# Mutating a nanobody against a predicted aconitase subunit

The target is predicted aconitase subunit 2 from Salinicoccus qingdaonensis: MVMNMNRMTCEKSFKGKTIVEGRAEGKAITSNMPLSFWGGFDPSEGKVIDRYHDLYDVDVKGKIMVLPEGRGSCTGSVVLLEAILSENGPNGIILKAADEIITLGGIVADEIFTEGIPVVVLDDEDFSHLINAEYINISDNDVTVHFMEGDQDD

The starting nanobody is: QVQLQESGGGLVQAGGSLRLSCAASGTSVSDGVMGWYRQAPGKEREFVATILFTGYTKYADSVKGRFTISRDNAKNTVYLQMNSLKPEDTAVYYCAVLVLSLDGGPSATEYWGQGTQVTVSS

Backbone model:
Amino acid sequence: MVMNMNRMTCEKSFKGKTIVEGRAEGKAITSNMPLSFWGGFDPSEGKVIDRYHDLYDVDVKGKIMVLPEGRGSCTGSVVLLEAILSENGPNGIILKAADEIITLGGIVADEIFTEGIPVVVLDDEDFSHLINAEYINISDNDVTVHFMEGDQDD
Amino acid sequence: QVQLQESGGGLVQAGGSLRLSCAASGTSVSDGVMGWYRQAPGKEREFVATILFTGYTKYADSVKGRFTISRDNAKNTVYLQMNSLKPEDTAVYYCAVLVLSLDGGPSATEYWGQGTQVTVSS
Repeated sequence: MVMNMNRMTCEKSFKGKTIVEGRAEGKAITSNMPLSFWGGFDPSEGKVIDRYHDLYDVDVKGKIMVLPEGRGSCTGSVVLLEAILSENGPNGIILKAADEIITLGGIVADEIFTEGIPVVVLDDEDFSHLINAEYINISDNDVTVHFMEGDQDD
Repeated sequence: QVQLQESGGGLVQAGGSLRLSCAASGTSVSDGVMGWYRQAPGKEREFVATILFTGYTKYADSVKGRFTISRDNAKNTVYLQMNSLKPEDTAVYYCAVLVLSLDGGPSATEYWGQGTQVTVSS
């Protein structure tokens, strides 16, 4: 009898709409709450600082952020841009809606500074499968999600 | 309307220093993404340094440790302090501002100064 000492994980793949092309992978940090990068995120620490957000005090550096959308003004776009350029930001972002604030920050990082991160939009149904994601791989419009056995929602 | 005016260029010996200034009007240097770019003869314009309204700065690898971008919000002016200058730093230096807006959809508009010549002799 061979004992399996590895964790049990499930994998599921989705096709999204690419806002910013690229490849990234990392541990997932997920929320159903919109985030304002202006006032809700500290780009010098790479942390969510909005006390009322369910990701409060979470470090996003090197991870895949899963958010329905941003909110606020284009000031949040520059905060996201700073996070990306200072390497305190996420490796990639997955959205439920094409958000103008995150889109603008991501596109400027990619087009002006050549230091962009992938940004992908999933529809409502596909986005709902990411709630329990442990690890995510983004390859342009392809999103591969890993989660613990028994947490999958078909 | 946004206008940018560079000054402080000139001829300098290798190893010397210059300080460039960029006076802005029609926008606040604290509201946009301010930057310096340069273009040597026969080459494409290249990024040198940027300062974000949050105060974060980033530099091209070729100038890191030698150049410092800063701003004076009261004078609405951005500076580029250039130390340990090399002949390969010879170029026209341009100030630029990138203005981000969501009015009428997301947009990023670049405004440029006319440039100031920096010549570093060996």

The site is mostly helical, with hydrophobic target residues (Val78, Leu85, Leu104, Val108, Ile112, Phe113) interspersed with glutamates. From the nanobody's CDR2, Leu52, Thr54 and Tyr56 gather around target Glu82, Phe53 rests against target Trp38, and Lys58 forms a salt bridge with target Glu115. CDR3 lays Leu98, Leu100, Leu102 and Pro106 across a target surface that includes Cys74, Glu100, Leu104 and Val108.

Numbering is sequential along each chain and follows no antibody scheme. All structures and outcomes here are computed, with each predicted complex judged at its interface, and none is measured. Each step mutates the working design, meaning the best one so far.

## Step 1: Ser101Gly + Leu102Phe

With Ser101Gly + Leu102Phe in CDR3, the nanobody is predicted to bind worse than the starting design. The phenylalanine reaches target Ile101 and Leu104 but gives up the leucine's contact with target Ser73, while the glycine replaces a serine that only grazes the target. A looser loop or an oversized ring could be responsible, and neither mutation is kept.

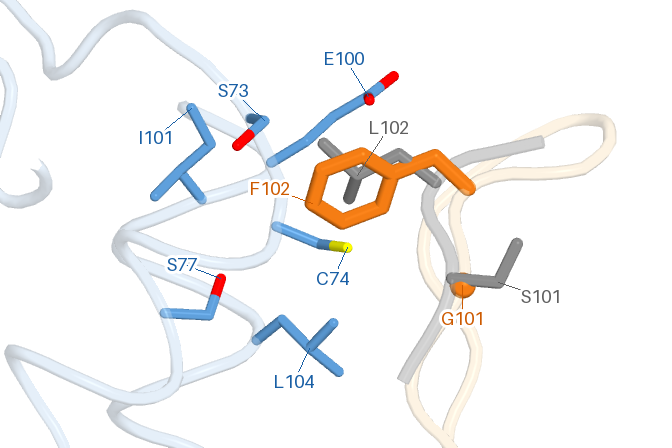
Ser101Gly + Leu102Phe, with old side chains in gray, new in orange, and target residues including Ser73, Cys74, Glu100 and Leu104 in blue. Throughout, dashed lines are the polar contacts of just the one model drawn; some don't hold up in repeat predictions, and the text doesn't count them.

## Step 2: Leu52Phe + Lys58Leu

Leu52Phe + Lys58Leu in CDR2 is expected to reduce affinity sharply and is dropped. Beforehand, Leu52 lies against target Glu82 and Lys58 pairs with target Glu115. The mutant cannot be placed reliably on the target, so its contacts are unknown. Leucine cannot form the salt bridge and phenylalanine may crowd its neighbours, but the two effects cannot be separated.

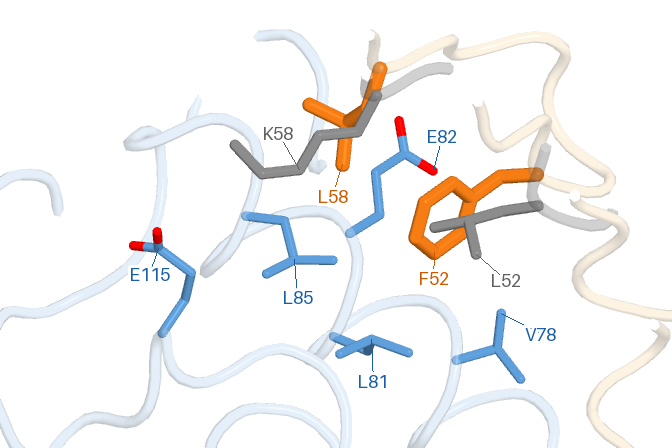
Leu52Phe + Lys58Leu with target Val78, Leu81, Glu82, Leu85 and Glu115.

## Step 3: Thr54Asn + Leu102Ile

After Thr54Asn + Leu102Ile, predicted binding is greatly reduced, so the starting design stays. Thr54 in CDR2 normally hydrogen-bonds to target Glu82, and Leu102 in CDR3 covers target Ser73, Cys74 and Glu100. With both loops altered and no dependable model of the complex, this step alone cannot assign the loss.

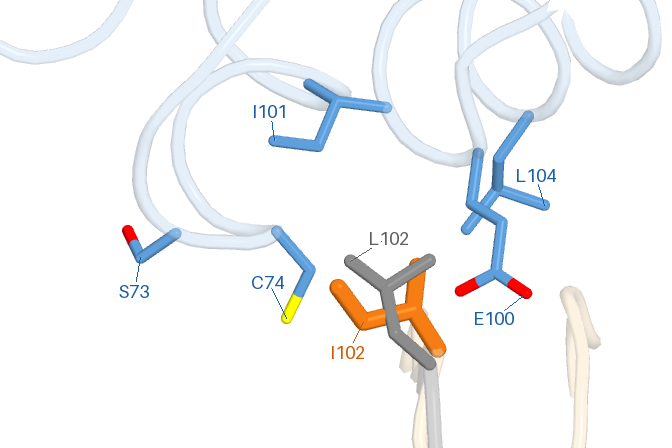
Leu102Ile with target Ser73, Cys74, Glu100, Ile101 and Leu104.

## Step 4: Leu52Tyr

The Leu52Tyr variant is predicted to bind worse and is set aside. The tyrosine keeps the contact with target Glu82 and adds target Leu85, and its CDR2 neighbours Phe53 and Thr54 gain contacts too. However, the nanobody's Tyr56 loses both its packing against that leucine and its hydrogen bond to the leucine's backbone. The larger ring seems to win its place by displacing a neighbour.

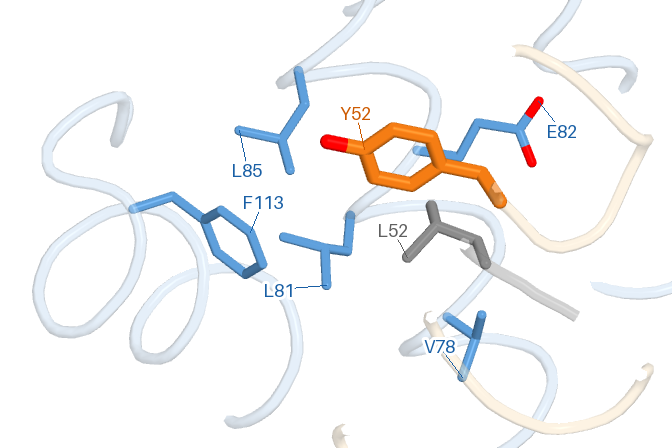
Leu52Tyr with target Val78, Leu81, Glu82, Leu85 and Phe113.

## Step 5: Val33Phe + Thr54Lys

Val33Phe + Thr54Lys is expected to reduce affinity greatly and is not kept. In CDR1, Val33 only skims the target, whereas the phenylalanine presses against target Val78 and Leu81. In CDR2, Lys54 touches target Pro43 and Glu82, but a backbone hydrogen bond replaces the threonine's side-chain bond to that glutamate, and no salt bridge appears. Contacts also grow elsewhere, so the loss has no obvious structural explanation. Crowding by the ring or removal of the hydroxyl could contribute.

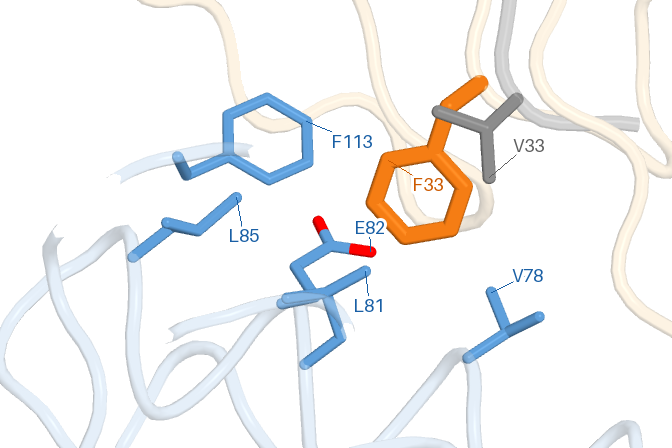
Val33Phe with target Val78, Leu81, Glu82, Leu85 and Phe113.

## Step 6: Pro106Ala

Pro106Ala improves predicted binding and enters the working design. This CDR3 residue keeps its contact with target Glu100 and loses the one with target Leu104. Elsewhere, the nanobody's Val33 now meets target Phe113, and its Leu100 meets target Cys74. Proline restricts the backbone, so removing it plausibly lets the loops settle more comfortably on the surface.

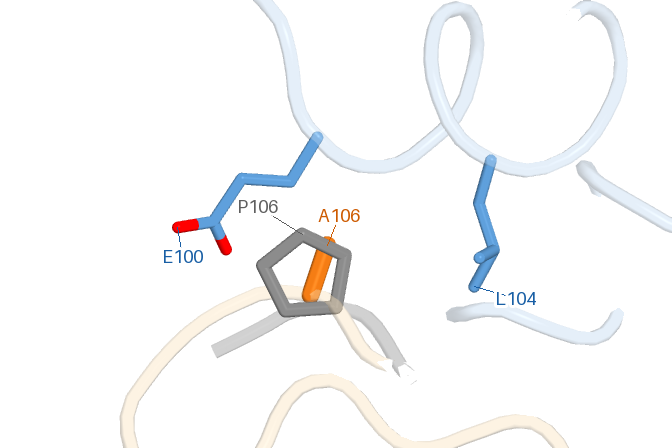
Pro106Ala with target Glu100 and Leu104.

## Step 7: Ala108Asp + Glu110Val

With Ala108Asp + Glu110Val in CDR3, the nanobody is predicted to bind much worse than the new working design, which stands. Val110 touches target Ile112 just as the glutamate does. Ala108 lightly brushes target Leu104 and Val108, but the aspartate finds no lasting partner, and the nanobody's Val33, Leu102 and Ala106 each lose packing. A carboxylate is costly to bury beside hydrophobic residues, which makes it the likelier cause, although it is not tested alone.

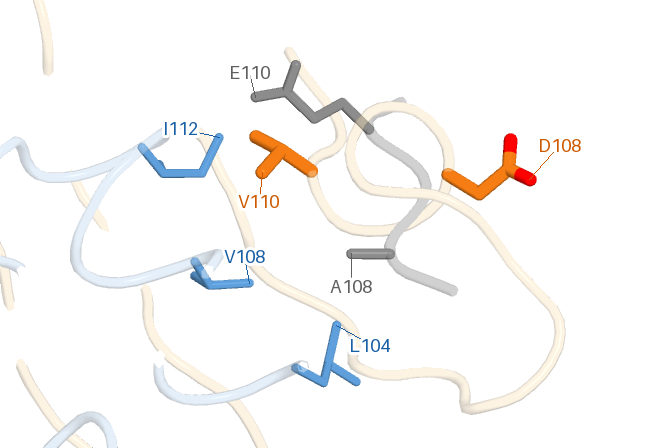
Ala108Asp + Glu110Val with target Leu104, Val108 and Ile112.

## Step 8: Thr54Asn

Thr54Asn by itself greatly reduces predicted binding and is discarded. The threonine both hydrogen-bonds to target Glu82 and rests against it, while the mutant has no trustworthy bound arrangement. Asparagine can also donate hydrogen bonds, so the threonine's short reach and branched shape probably matter. This mutation could be enough to account for step 3.

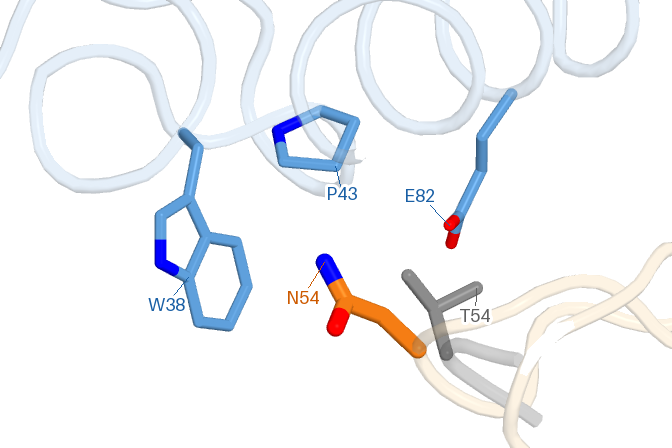
Thr54Asn with target Trp38, Pro43 and Glu82.

## Step 9: Ser101Gly

On its own, Ser101Gly is expected to reduce affinity severely, so the serine stays. Neither residue does much directly at the interface, but with glycine the adjacent Leu102 loses its hold on target Ser73, Cys74 and Glu100. The likely explanation is that serine helps maintain the CDR3 shape that presents its neighbour, while glycine allows too much freedom.

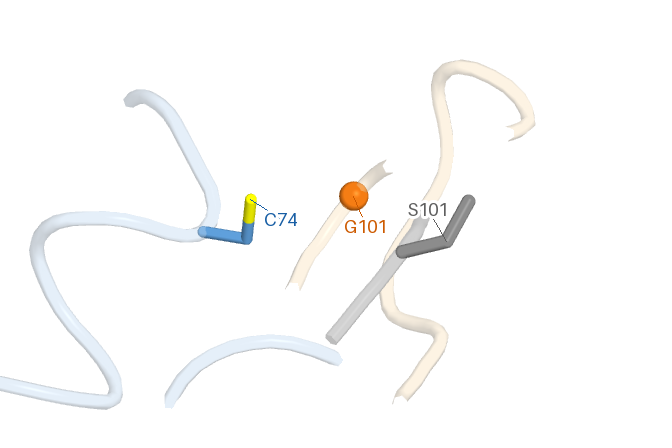
Ser101Gly with target Cys74.

## Step 10: Tyr56Phe + Ala108Leu

Tyr56Phe + Ala108Leu is expected to enhance affinity, and both mutations are carried forward. In CDR2, Phe56 still covers target Glu82, Leu85 and Ser86, although the tyrosine's hydrogen bond to the target backbone is gone. In CDR3, Leu108 turns the alanine's glancing contact with target Val108 into proper packing, and the nanobody's Leu98 shifts from target Val108 to Ile112. Better hydrophobic coverage is a reasonable reading, but either mutation could supply the gain.

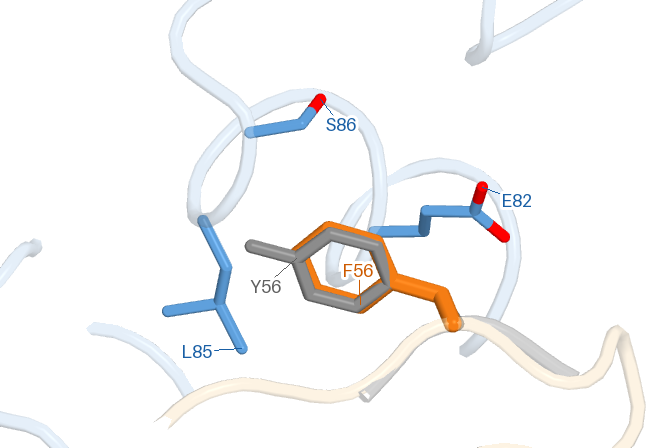
Tyr56Phe with target Glu82, Leu85 and Ser86.

## Step 11: Val33Ile + Leu108Ala

With Val33Ile + Leu108Ala, predicted binding is essentially unchanged, and the working design is retained. Val33 in CDR1 by now contacts target Val78, Leu81 and Phe113, of which isoleucine keeps only Val78. The alanine loosens CDR3's contact with target Val108, and the nanobody's Leu98 moves back onto that residue. The thinner packing does not explain the even result. It does caution against crediting Leu108 alone for step 10.

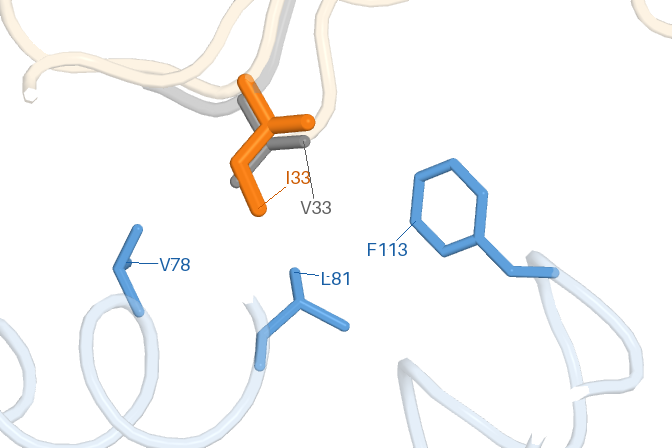
Val33Ile with target Val78, Leu81 and Phe113.

## Step 12: Ser28Ile + Leu102Ile

The Ser28Ile + Leu102Ile variant is predicted to bind better and becomes the working design. Position 28 in CDR1 has no persistent target contact before or after, and Ile102 in CDR3 touches the same target residues as the leucine: Ser73, Cys74, Glu100 and Ile101.

The differences lie elsewhere in the nanobody. Asp31 gains a hydrogen bond to target Thr75, Leu108 reaches target Ile112, and Leu100 trades target Cys74 for Val108. This suggests a subtle reseating of the loops, which either mutation might cause.

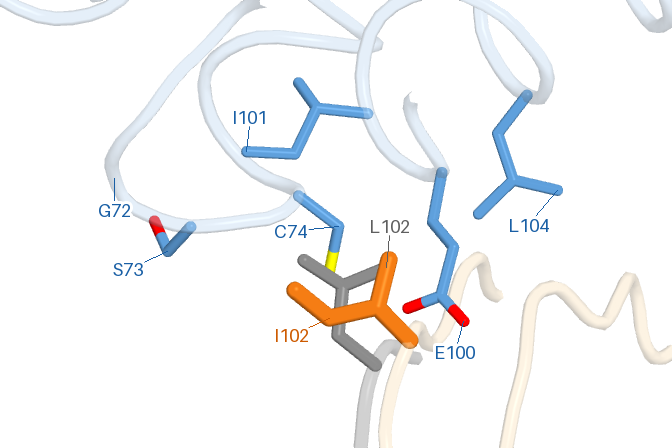
Leu102Ile with target Gly72, Ser73, Cys74, Glu100, Ile101 and Leu104.

## Step 13: Val33Met + Leu108Lys

Val33Met + Leu108Lys reduces predicted binding and is not adopted. The methionine in CDR1 gains target Val108 but loses target Val78. The lysine in CDR3 forms a salt bridge with target Glu111 in place of the leucine's packing against target Val108 and Ile112, and the nanobody's Leu98 also leaves that isoleucine. An ion pair may be poor compensation for hydrophobic contact here, though the methionine could share the cost.

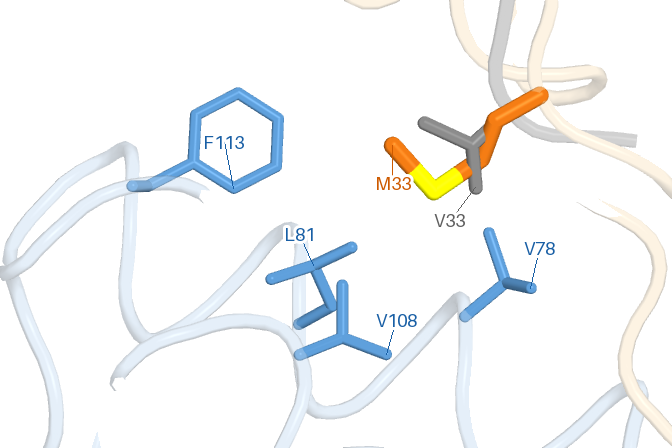
Val33Met with target Val78, Leu81, Val108 and Phe113.

## Step 14: Ser101Ile

With Ser101Ile, the nanobody is predicted to bind worse, and the serine is kept. The serine grazes target Cys74 and Leu104, and the isoleucine only the latter. The nanobody's Ile102 gains contact with target Leu104, but its Lys58 loses a hydrogen bond to the backbone of target Leu85. Since glycine also fares poorly, this CDR3 position appears to govern loop shape, with both added flexibility and branched bulk unfavorable.

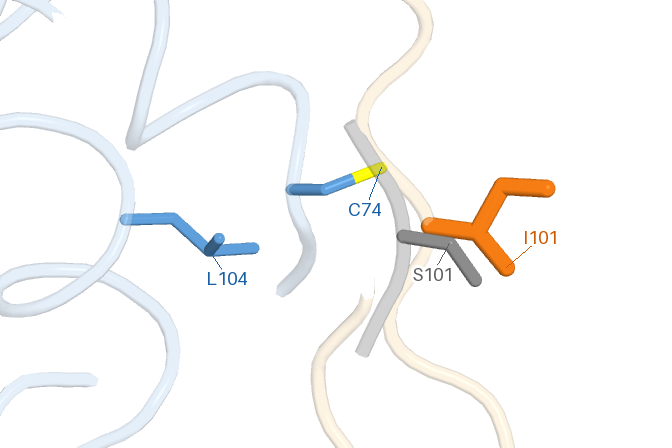
Ser101Ile with target Cys74 and Leu104.

## Step 15: Leu52Glu

Leu52Glu is expected to reduce affinity drastically and is rejected. This CDR2 leucine sits against target Val78 and Glu82, and the mutant yields no reliable complex. A glutamate here would probably repel the target's carboxylate while sacrificing hydrophobic contact. Taken with the aromatic substitutions, this points to a space suited to a medium-sized, uncharged side chain.

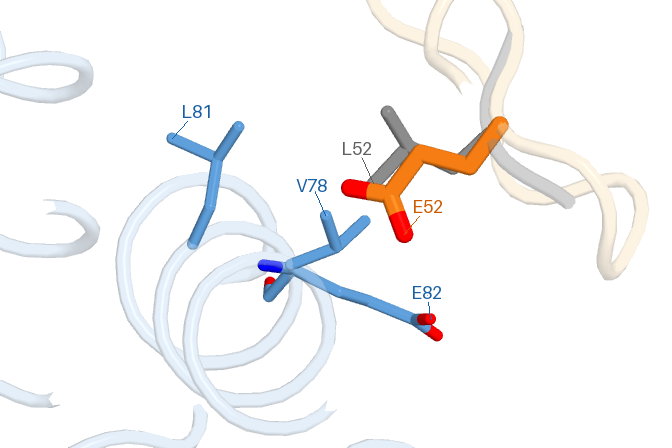
Leu52Glu laid onto the earlier design's pose, with target Val78, Leu81 and Glu82.

## The resulting design

The best design overall comes from step 12 and carries Ser28Ile + Tyr56Phe + Leu102Ile + Pro106Ala + Ala108Leu. It is predicted to bind far better than the starting nanobody, and its interface is modelled with confidence.

Its sequence is: QVQLQESGGGLVQAGGSLRLSCAASGTIVSDGVMGWYRQAPGKEREFVATILFTGFTKYADSVKGRFTISRDNAKNTVYLQMNSLKPEDTAVYYCAVLVLSIDGGASLTEYWGQGTQVTVSS

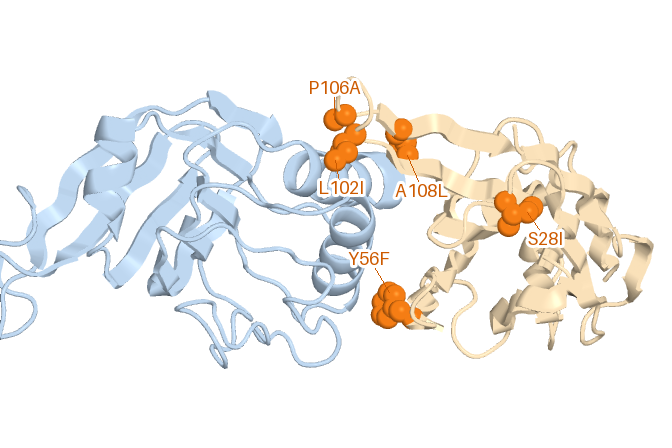
The whole final complex, with the target in pale blue, the nanobody in pale orange, and side chains that differ from the start as orange spheres.

## What this target wants from a binder

The predictions favor broad hydrophobic coverage with a few precisely placed polar groups. In CDR2, that means leucine at 52 against target Val78 and Glu82, and threonine at 54 hydrogen-bonded to the same glutamate. Aromatic rings at 53 and 56 cover target Trp38 and Leu85 respectively, and lysine at 58 pairs with target Glu115. The nanobody's Val33, Thr50 and framework Phe47 share target Phe113, while its Asp31 bonds to target Thr75. Of these positions, only 52 and 54 are tested by single mutations.

In CDR3, the predictions favor aliphatic side chains at 98, 100, 102 and 108, spanning the target from Cys74 and Ile101 to Val108 and Ile112. Loop shape seems to matter too, with serine preferred at 101 and alanine over proline at 106.

The models disfavor tyrosine or glutamate at nanobody position 52, asparagine at 54, and glycine or isoleucine at 101. Paired mutations warn more tentatively against large residues at 33, charge at 108 and loss of Lys58. An added contact is a poor guide by itself, because several variants gain contacts and are still predicted to bind worse.